# Antibody substitutions at the interface with a Brenneria DUF2158 protein

The target is a DUF2158 domain-containing protein from Brenneria.

Target sequence: MLKPMKKPKFKVGDQVIAFSENGTPLGAREIVEVLGFNHGEYHYRIAPTYTPWSSVPERELRPLRDYDRR

Starting antibody Fv, numbered sequentially along each chain: VH: QVQLQQSAAELARPGASVKMSCKASGYTFTGASMHWIKQRPGQGLEWIGYIDPAFNLIEYNQKFRDKTTLTADKSSSTAYMQLSSLTSEDSAVYYCARLQRRYTSLDYWGQGTLVTVSA VL: QAVVTQESALTTSPGETVTLTCRSSTGAVTEENAANWVQEKPDHLFTGLIGGTSNRAPGVPARFSGSLIGDKAALTITGAQTEDEAIYFCALGFNGQLVFGGGTKLTVL

Backbone model:
């Protein structure tokens, strides 16, 4: 048996900072759905969003920390 | 070589339905979403909606929500769009286009399916 | 409802630099709108050039670049060529929707 599959880093309700593909911070978002594992990482639906890009890969998210709050 | 091959032109009467296809090749079908775009003669482009076949996520332009149904068949790498209750305003060329997540771009487009609605 | 506005037509010459713009009725265009630029050549031949404001799609010539200039998204063609004569559409994301501009007819004389 190979190593166990990774667990998703985030769960519904988690507050995150989202980044564009270019690494530009887009601001705080909330995880509204854990979509599943695809192409080597978990994907999520987040809110709010501007585009119809329905899945956001885990690599474009980090946890919202206390100092990120306004 | 990414290719999106769309089904043949449709001639339909008002009130009918048509279902068109977009067969993808040259990439992993579940690695990208498929968007549908309408172009009427001499007019610009209207976004109809998309389907993400990896997660079966679907979003519609509000204008087309009662007009269109998007589906996908992962086993054949084919996306489908059905238009219902056709009127002359539905006469257009309809495109599928892949959204490549890495570049956030509608990079490859199908050749278009012409729909003609006439009495 | 968001309206996306582009120049209706622009004329340039081979070797010149030309910039096409894409304006939003709701305010400044930002990275969140993920501007896409798409080229239409005769016989309904569509090719994606730029996505996510500035990301060049694979195989797109380096003379095409995307950016934000002021409150608008912009497509710059540095050293325009005669084969660049085409219609250019931009698309912007709003509230989970994608809205196309009216397209810019670029003539290269």

All structures and substitution effects described here are inferred from computational predictions, not measured.

## CDR-L3 and the tip of CDR-H2

The predicted effect of light G96S/L98F on target engagement is negligible relative to the parent sequence, the best design so far. Light Ser96 keeps glycine's backbone hydrogen bond to target Tyr50, which needs no particular side chain. Light Phe98 packs on target Pro52 as leucine does. The starting sequence remains the parent.

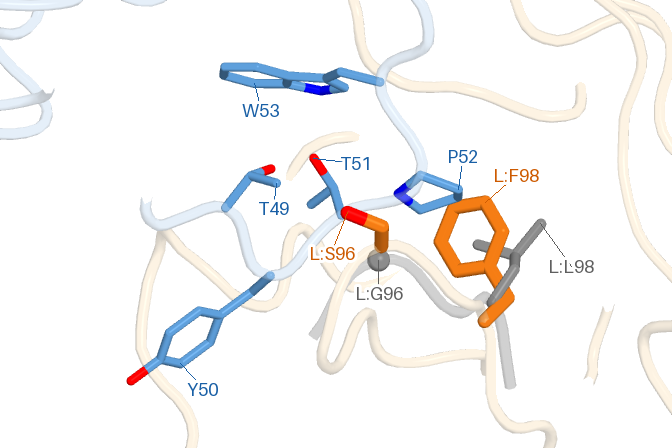
Light G96S/L98F beside target Tyr50, Pro52 and Trp53, with old side chains gray, new ones orange and target residues blue. Dashes in these pictures mark polar contacts in a single prediction; a bond that most other predictions lack is treated as absent in the text.

Carrying heavy F55Q/R101H, the binder is expected to attach less firmly. In the parent, heavy Phe55 lies against target Leu35, Gly36, Asn38, His43 and Ser55, while heavy Arg101 forms a salt bridge with target Glu60. The mutant has no reliable modelled pose, so the cost cannot be divided between the lost ring and the lost charge.

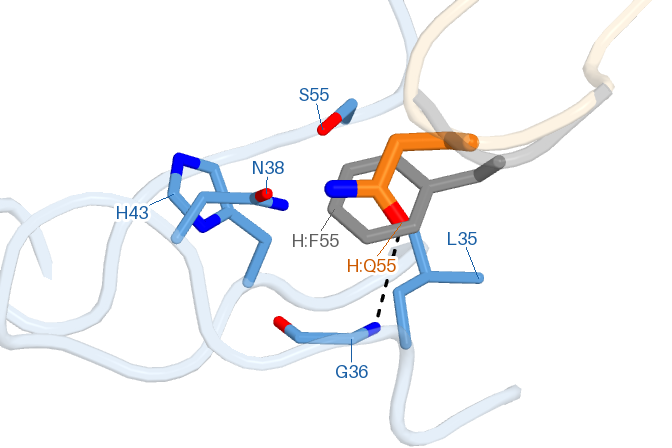
Heavy F55Q with target Leu35, Asn38 and His43.

According to the model, heavy F55N/light N55R likely diminishes binding greatly. A small amide replaces the heavy-chain ring, and a long cation replaces the light-chain asparagine that hydrogen-bonds to target Asn22. The pose is again too uncertain to interpret.

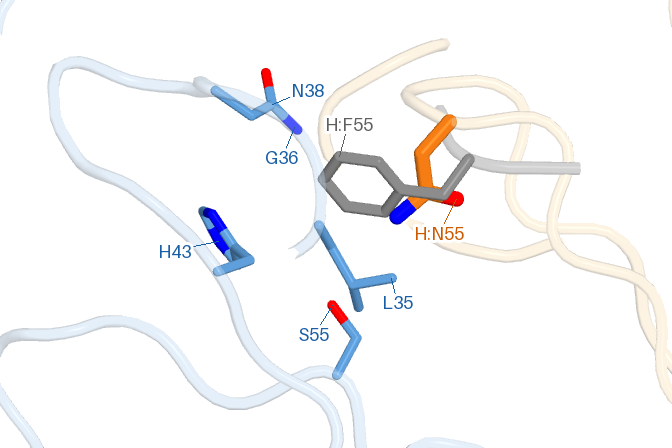
Heavy F55N with target Leu35, Asn38 and His43.

## The base of CDR-H3 and the surrounding loops

With heavy L99R/light G93F, predicted binding comes out weaker than for the parent. Heavy Arg99 still packs on target Trp53, and light Phe93 reaches target Thr51 and Pro52, which glycine does not pack against. However, light Phe94 loses its backbone bond to target Tyr50, and heavy Thr104 and light Ala34 leave target Trp53, suggesting crowding.

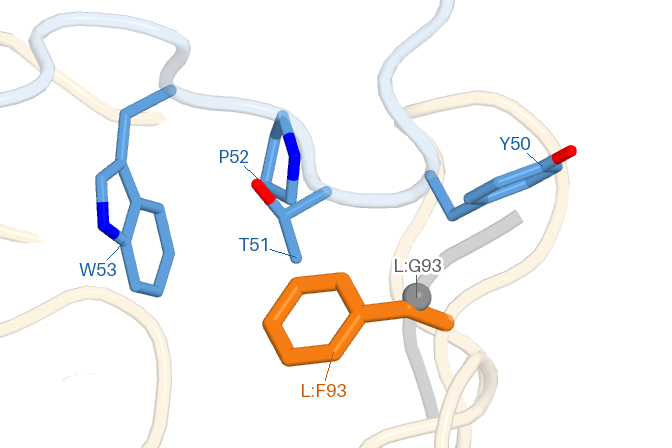
Light G93F with target Thr51, Pro52 and Trp53.

Heavy R101K/light E31N likely disfavors complex formation. Although still cationic, heavy Lys101 trades the salt bridge with target Glu60 for a hydrogen bond to target Ser55. Light Asn31 loses glutamate's packing on target Thr24. Either shorter side chain may simply lack the reach.

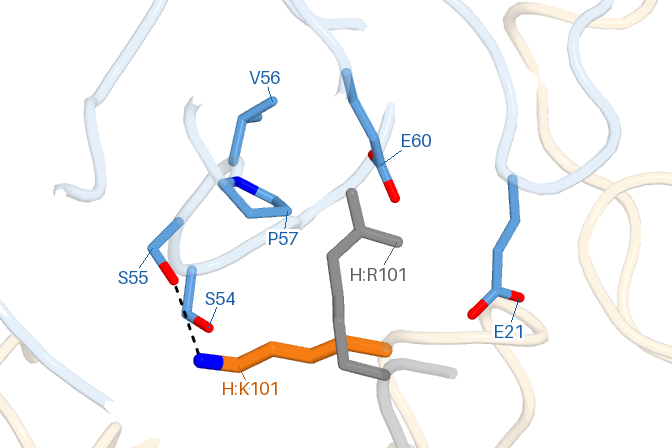
Heavy R101K with target Ser55 and Glu60.

Heavy Y50L/light N55T leaves predicted target engagement comparable to the parent's and is not retained. Heavy Leu50 still packs on target Pro52 but lacks tyrosine's hydrogen bonds to that residue's backbone and to target Ser54. Light Thr55 adds a bond to target Glu21 alongside the existing one to Asn22, possibly compensating.

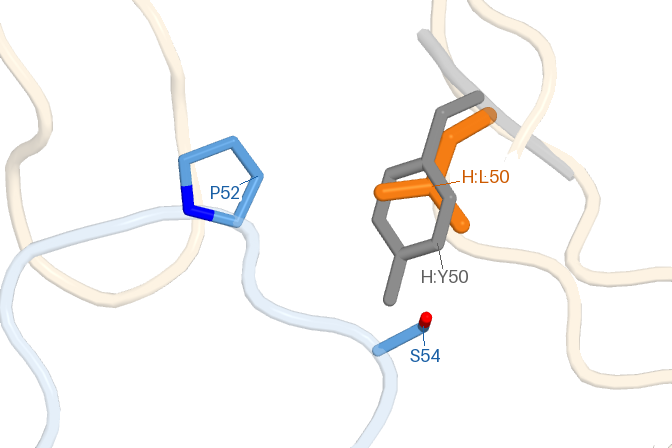
Heavy Y50L with target Pro52 and Ser54.

Carrying light E32I/G96W, the binder is predicted to hold the target less firmly. Light Glu32 packs on target Leu26 and Tyr50, hydrogen-bonds to the latter and pairs with target Arg29; nonpolar isoleucine only grazes this area. Light Trp96 packs on target Val32 and Arg45 but gives up the backbone bond to target Tyr50. The new packing apparently cannot repay these losses.

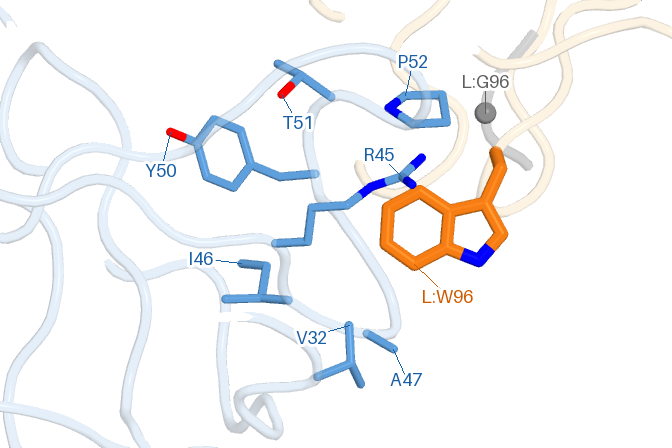
Light G96W with target Val32, Arg45 and Tyr50.

The model indicates that heavy T30N/Y50Q with light G93E sharply diminishes binding. These substitutions alter heavy Thr30, which makes a backbone hydrogen bond with target Asn38, remove the ring over target Pro52 and introduce a charge near target Thr51. Without a dependable pose, the cause stays open.

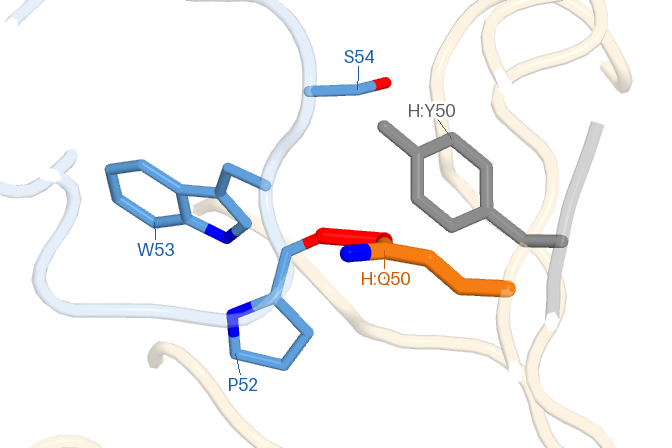
Heavy Y50Q with target Pro52, Trp53 and Ser54.

With heavy F55Y/R101I, computed binding comes out far weaker, and no convincing pose emerges. Tyrosine adds only a hydroxyl to the ring on target Leu35, but isoleucine cannot pair with target Glu60, so the hydroxyl cannot be blamed alone.

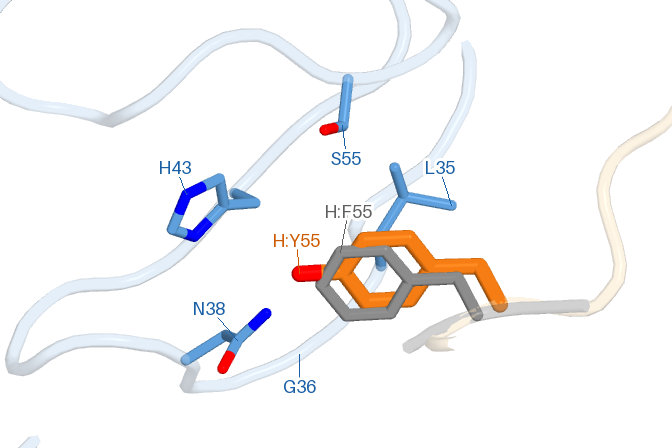
Heavy F55Y with target Leu35, Asn38 and His43.

## The light-chain loops and CDR-H2

Light E32N/F94I likely favors complex formation, and the mutant becomes the parent sequence. Light Asn32 exchanges the salt bridge to target Arg29 for a hydrogen bond, keeps packing on target Leu26 and Tyr50, and newly bonds to that leucine's backbone. Considered alongside isoleucine, this suggests that the site needs polarity more than charge. Light Ile94 preserves the backbone bond to target Tyr50, while heavy Tyr50 and light Leu98 gain packing on target Trp53.

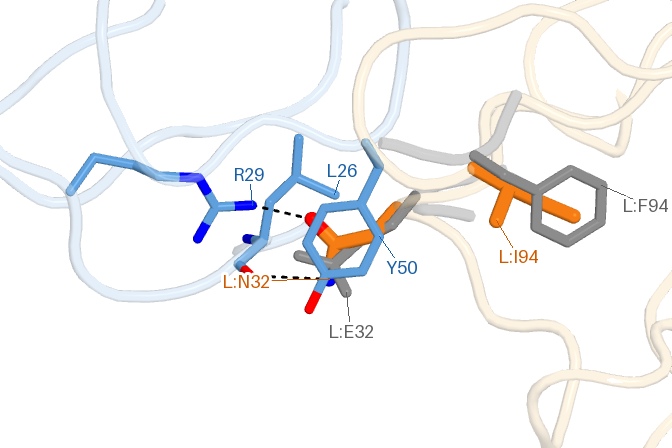
Light E32N/F94I with target Leu26, Arg29 and Tyr50.

The effect of heavy Y50W/light G93R is a large predicted fall in target engagement. Heavy Trp50 still covers target Pro52 and Trp53, though it loses the hydrogen bonds to target Ser54. Light Arg93 packs along target Tyr50 to Pro52, but light Ile94 and Asn95 both lose their backbone bonds to target Tyr50. As with light Phe93, added bulk may disturb the backbone pairing.

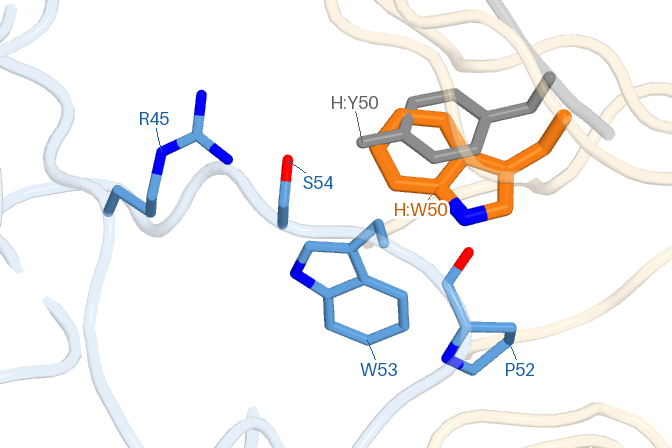
Heavy Y50W with target Pro52, Trp53 and Ser54.

Carrying heavy T28I/L57A, the binder is expected to attach less firmly. Heavy Ile28 loses threonine's contact with target His39, and heavy Ala57 appears too short to pack on target Leu35 and Ser54 as leucine does.

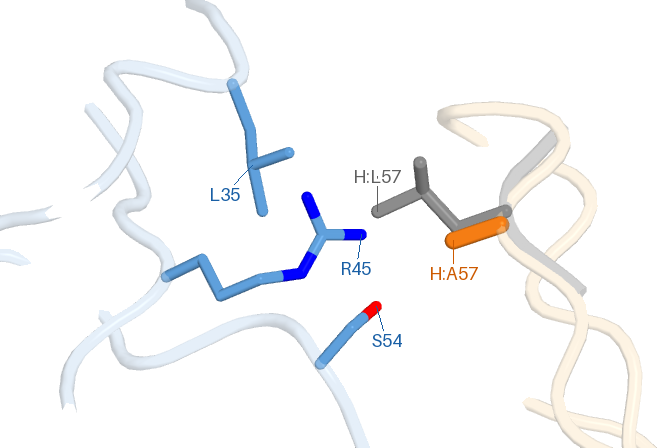
Heavy L57A with target Leu35, Arg45 and Ser54.

## CDR-H3 and its neighbors

From what the model says, heavy Y103G/light G96L likely enhances binding, and both substitutions are carried forward. Heavy Tyr103 has no stable target contact, whereas glycine makes a backbone hydrogen bond to target Glu21, perhaps through greater flexibility. Light Leu96 keeps the backbone bond to target Tyr50, and heavy Glu59 gains packing on target Pro52. The salt bridge from heavy Arg101 to target Glu60 disappears, so it seems dispensable here.

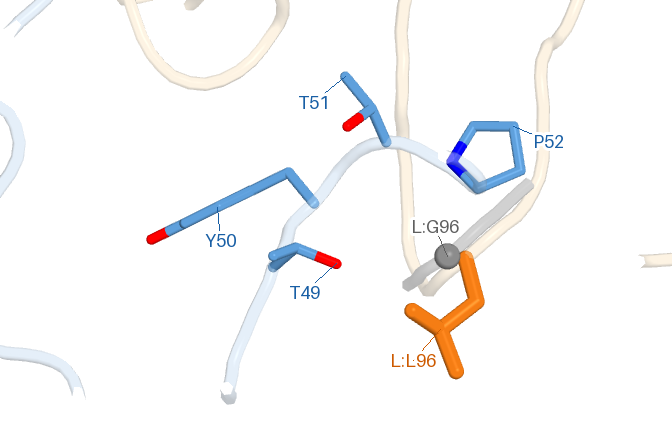
Light G96L with target Tyr50, Thr51 and Pro52.

With heavy L57I/L99M, predicted binding is about equal to that of the parent, which stays unchanged. Heavy Ile57 keeps target Leu35 and adds Arg45, heavy Met99 takes over leucine's packing on target Trp53, and heavy Glu59 leaves target Pro52. Both sites seem to tolerate similarly sized hydrophobic residues.

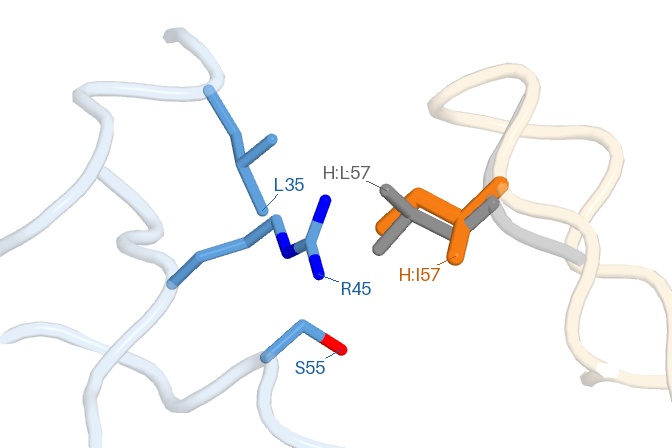
Heavy L57I with target Leu35 and Arg45.

Heavy L99M/T104K with light L96V likely favors complex formation and supplies the next parent. Heavy Met99 maintains packing on target Trp53, and heavy Lys104 now packs there too, presumably through its aliphatic stem, where threonine only brushes the ring. Light Val96 adds packing on target Pro52 while retaining the backbone bond. Methionine also appears in the preceding neutral mutant, which hints that the other two substitutions matter more.

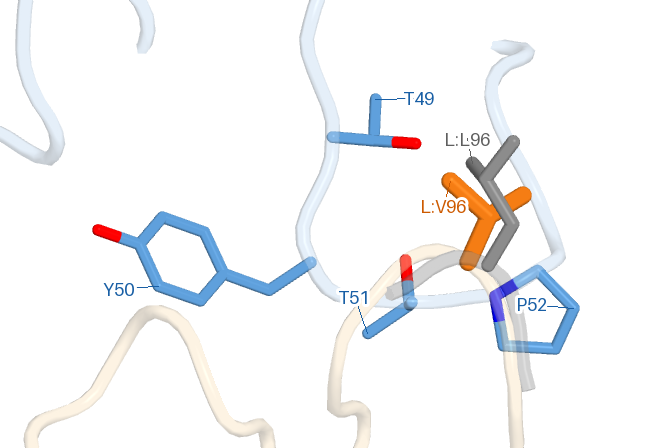
Light L96V with target Tyr50, Thr51 and Pro52.

Heavy M99Y/G103W with light N33D greatly reduces predicted target engagement. Heavy Tyr99 packs on and hydrogen-bonds to target Trp53, but heavy Trp103 forfeits glycine's bond to target Glu21, and light Glu31 loses one to target Ser20. Light Asp33, like asparagine, only skims target Tyr50 and Thr51. Neither aromatic residue tried at heavy 103 makes lasting contact, suggesting that bulk is unhelpful there.

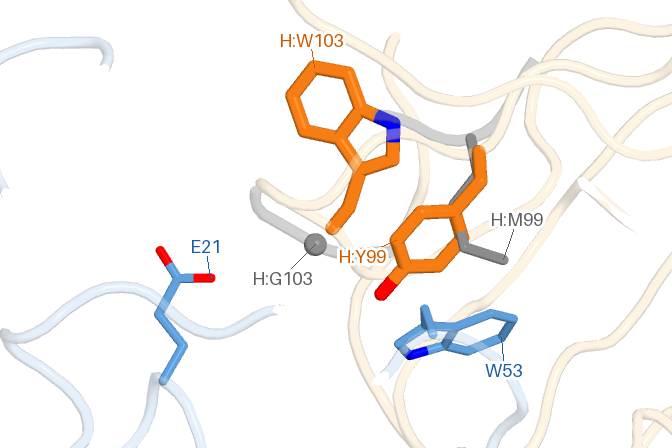
Heavy M99Y/G103W with target Glu21 and Trp53.

## The flanks of the interface

Carrying light E31Q/N55H/Q97I, the binder is predicted to attach less firmly. In the parent, light Glu31 hydrogen-bonds to target Ser20, Asn22 and Thr24; glutamine keeps only the packing on that threonine. Light positions 55 and 97 are marginal contacts before and after. The lost carboxylate, a strong hydrogen-bond acceptor, is the most plausible cause.

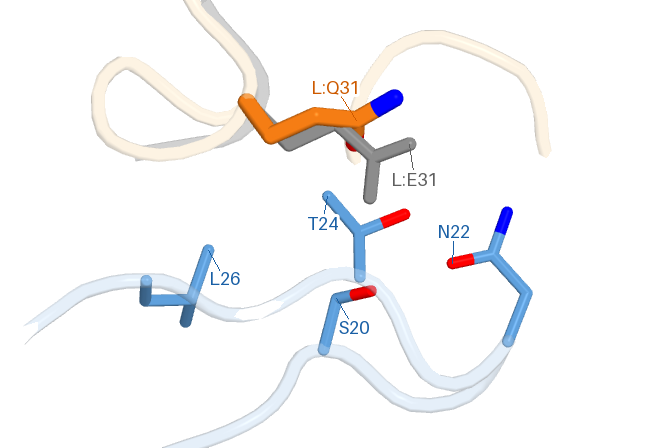
Light E31Q with target Ser20, Asn22 and Thr24.

According to the model, heavy F55T/G103D with light N55S likely diminishes binding severely. Heavy Thr55 retains target Leu35 but loses phenylalanine's contacts with target Asn38, His43 and Ser55. Heavy Asp103 loses the bond to target Glu21 and brings a like charge near it. Light Ser55 remains peripheral, while light Glu31 loses its bonds to target Ser20 and Thr24.

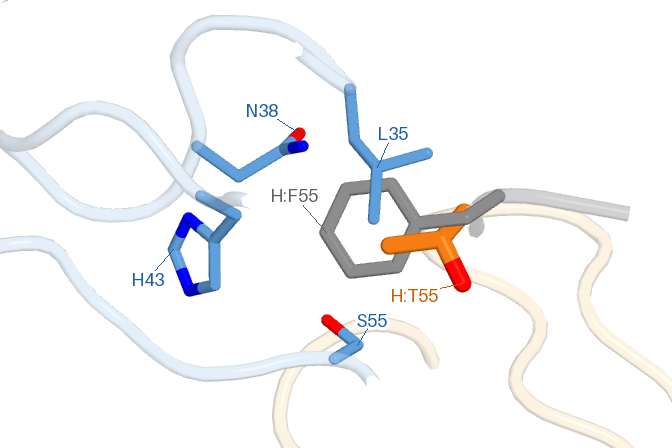
Heavy F55T with target Leu35, Asn38, His43 and Ser55.

## The assembled interface

The best design combines heavy L99M/Y103G/T104K with light E32N/F94I/G96V. Its modelled interface is confident, and it is predicted to bind far better than the starting antibody.

Final sequence: VH: QVQLQQSAAELARPGASVKMSCKASGYTFTGASMHWIKQRPGQGLEWIGYIDPAFNLIEYNQKFRDKTTLTADKSSSTAYMQLSSLTSEDSAVYYCARMQRRGKSLDYWGQGTLVTVSA VL: QAVVTQESALTTSPGETVTLTCRSSTGAVTENNAANWVQEKPDHLFTGLIGGTSNRAPGVPARFSGSLIGDKAALTITGAQTEDEAIYFCALGINVQLVFGGGTKLTVL

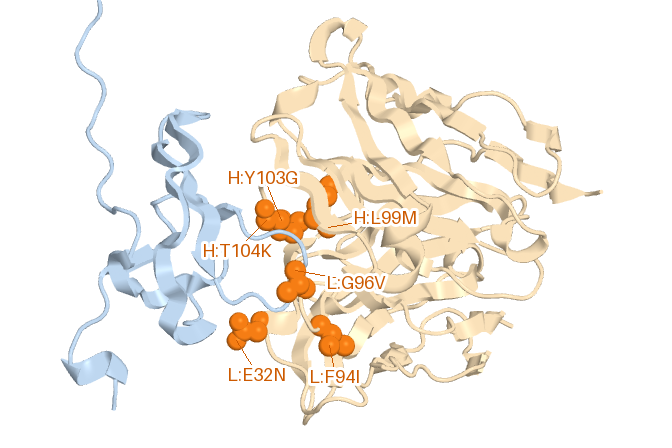
The final complex, with the target pale blue, the binder pale orange and side chains that differ from the start as orange spheres.

The predictions favor a binder that encloses the target loop from Tyr50 to Trp53. Light 94 to 96 pair with the backbone of target Tyr50, with glycine at light 93 and a modest aliphatic residue at light 96. Heavy Trp47, Tyr50 and light Leu98 cover target Pro52, while heavy His35, Met99 and Lys104 pack on target Trp53.

On one flank, the target's Leu35 patch appears to want phenylalanine at heavy 55 and leucine or isoleucine at heavy 57. On the other, the predictions favor polar contacts: light Glu31 for target Ser20, Asn22 and Thr24, light Asn32 for target Leu26 and Arg29, and the backbone of heavy Gly103 for target Glu21.

They argue against bulky or charged residues at light 93 and heavy 103, replacement of heavy Phe55 or light Glu31, and extra packing bought at the expense of backbone pairing with target Tyr50. Because every mutant combines substitutions, each of these preferences remains an inference.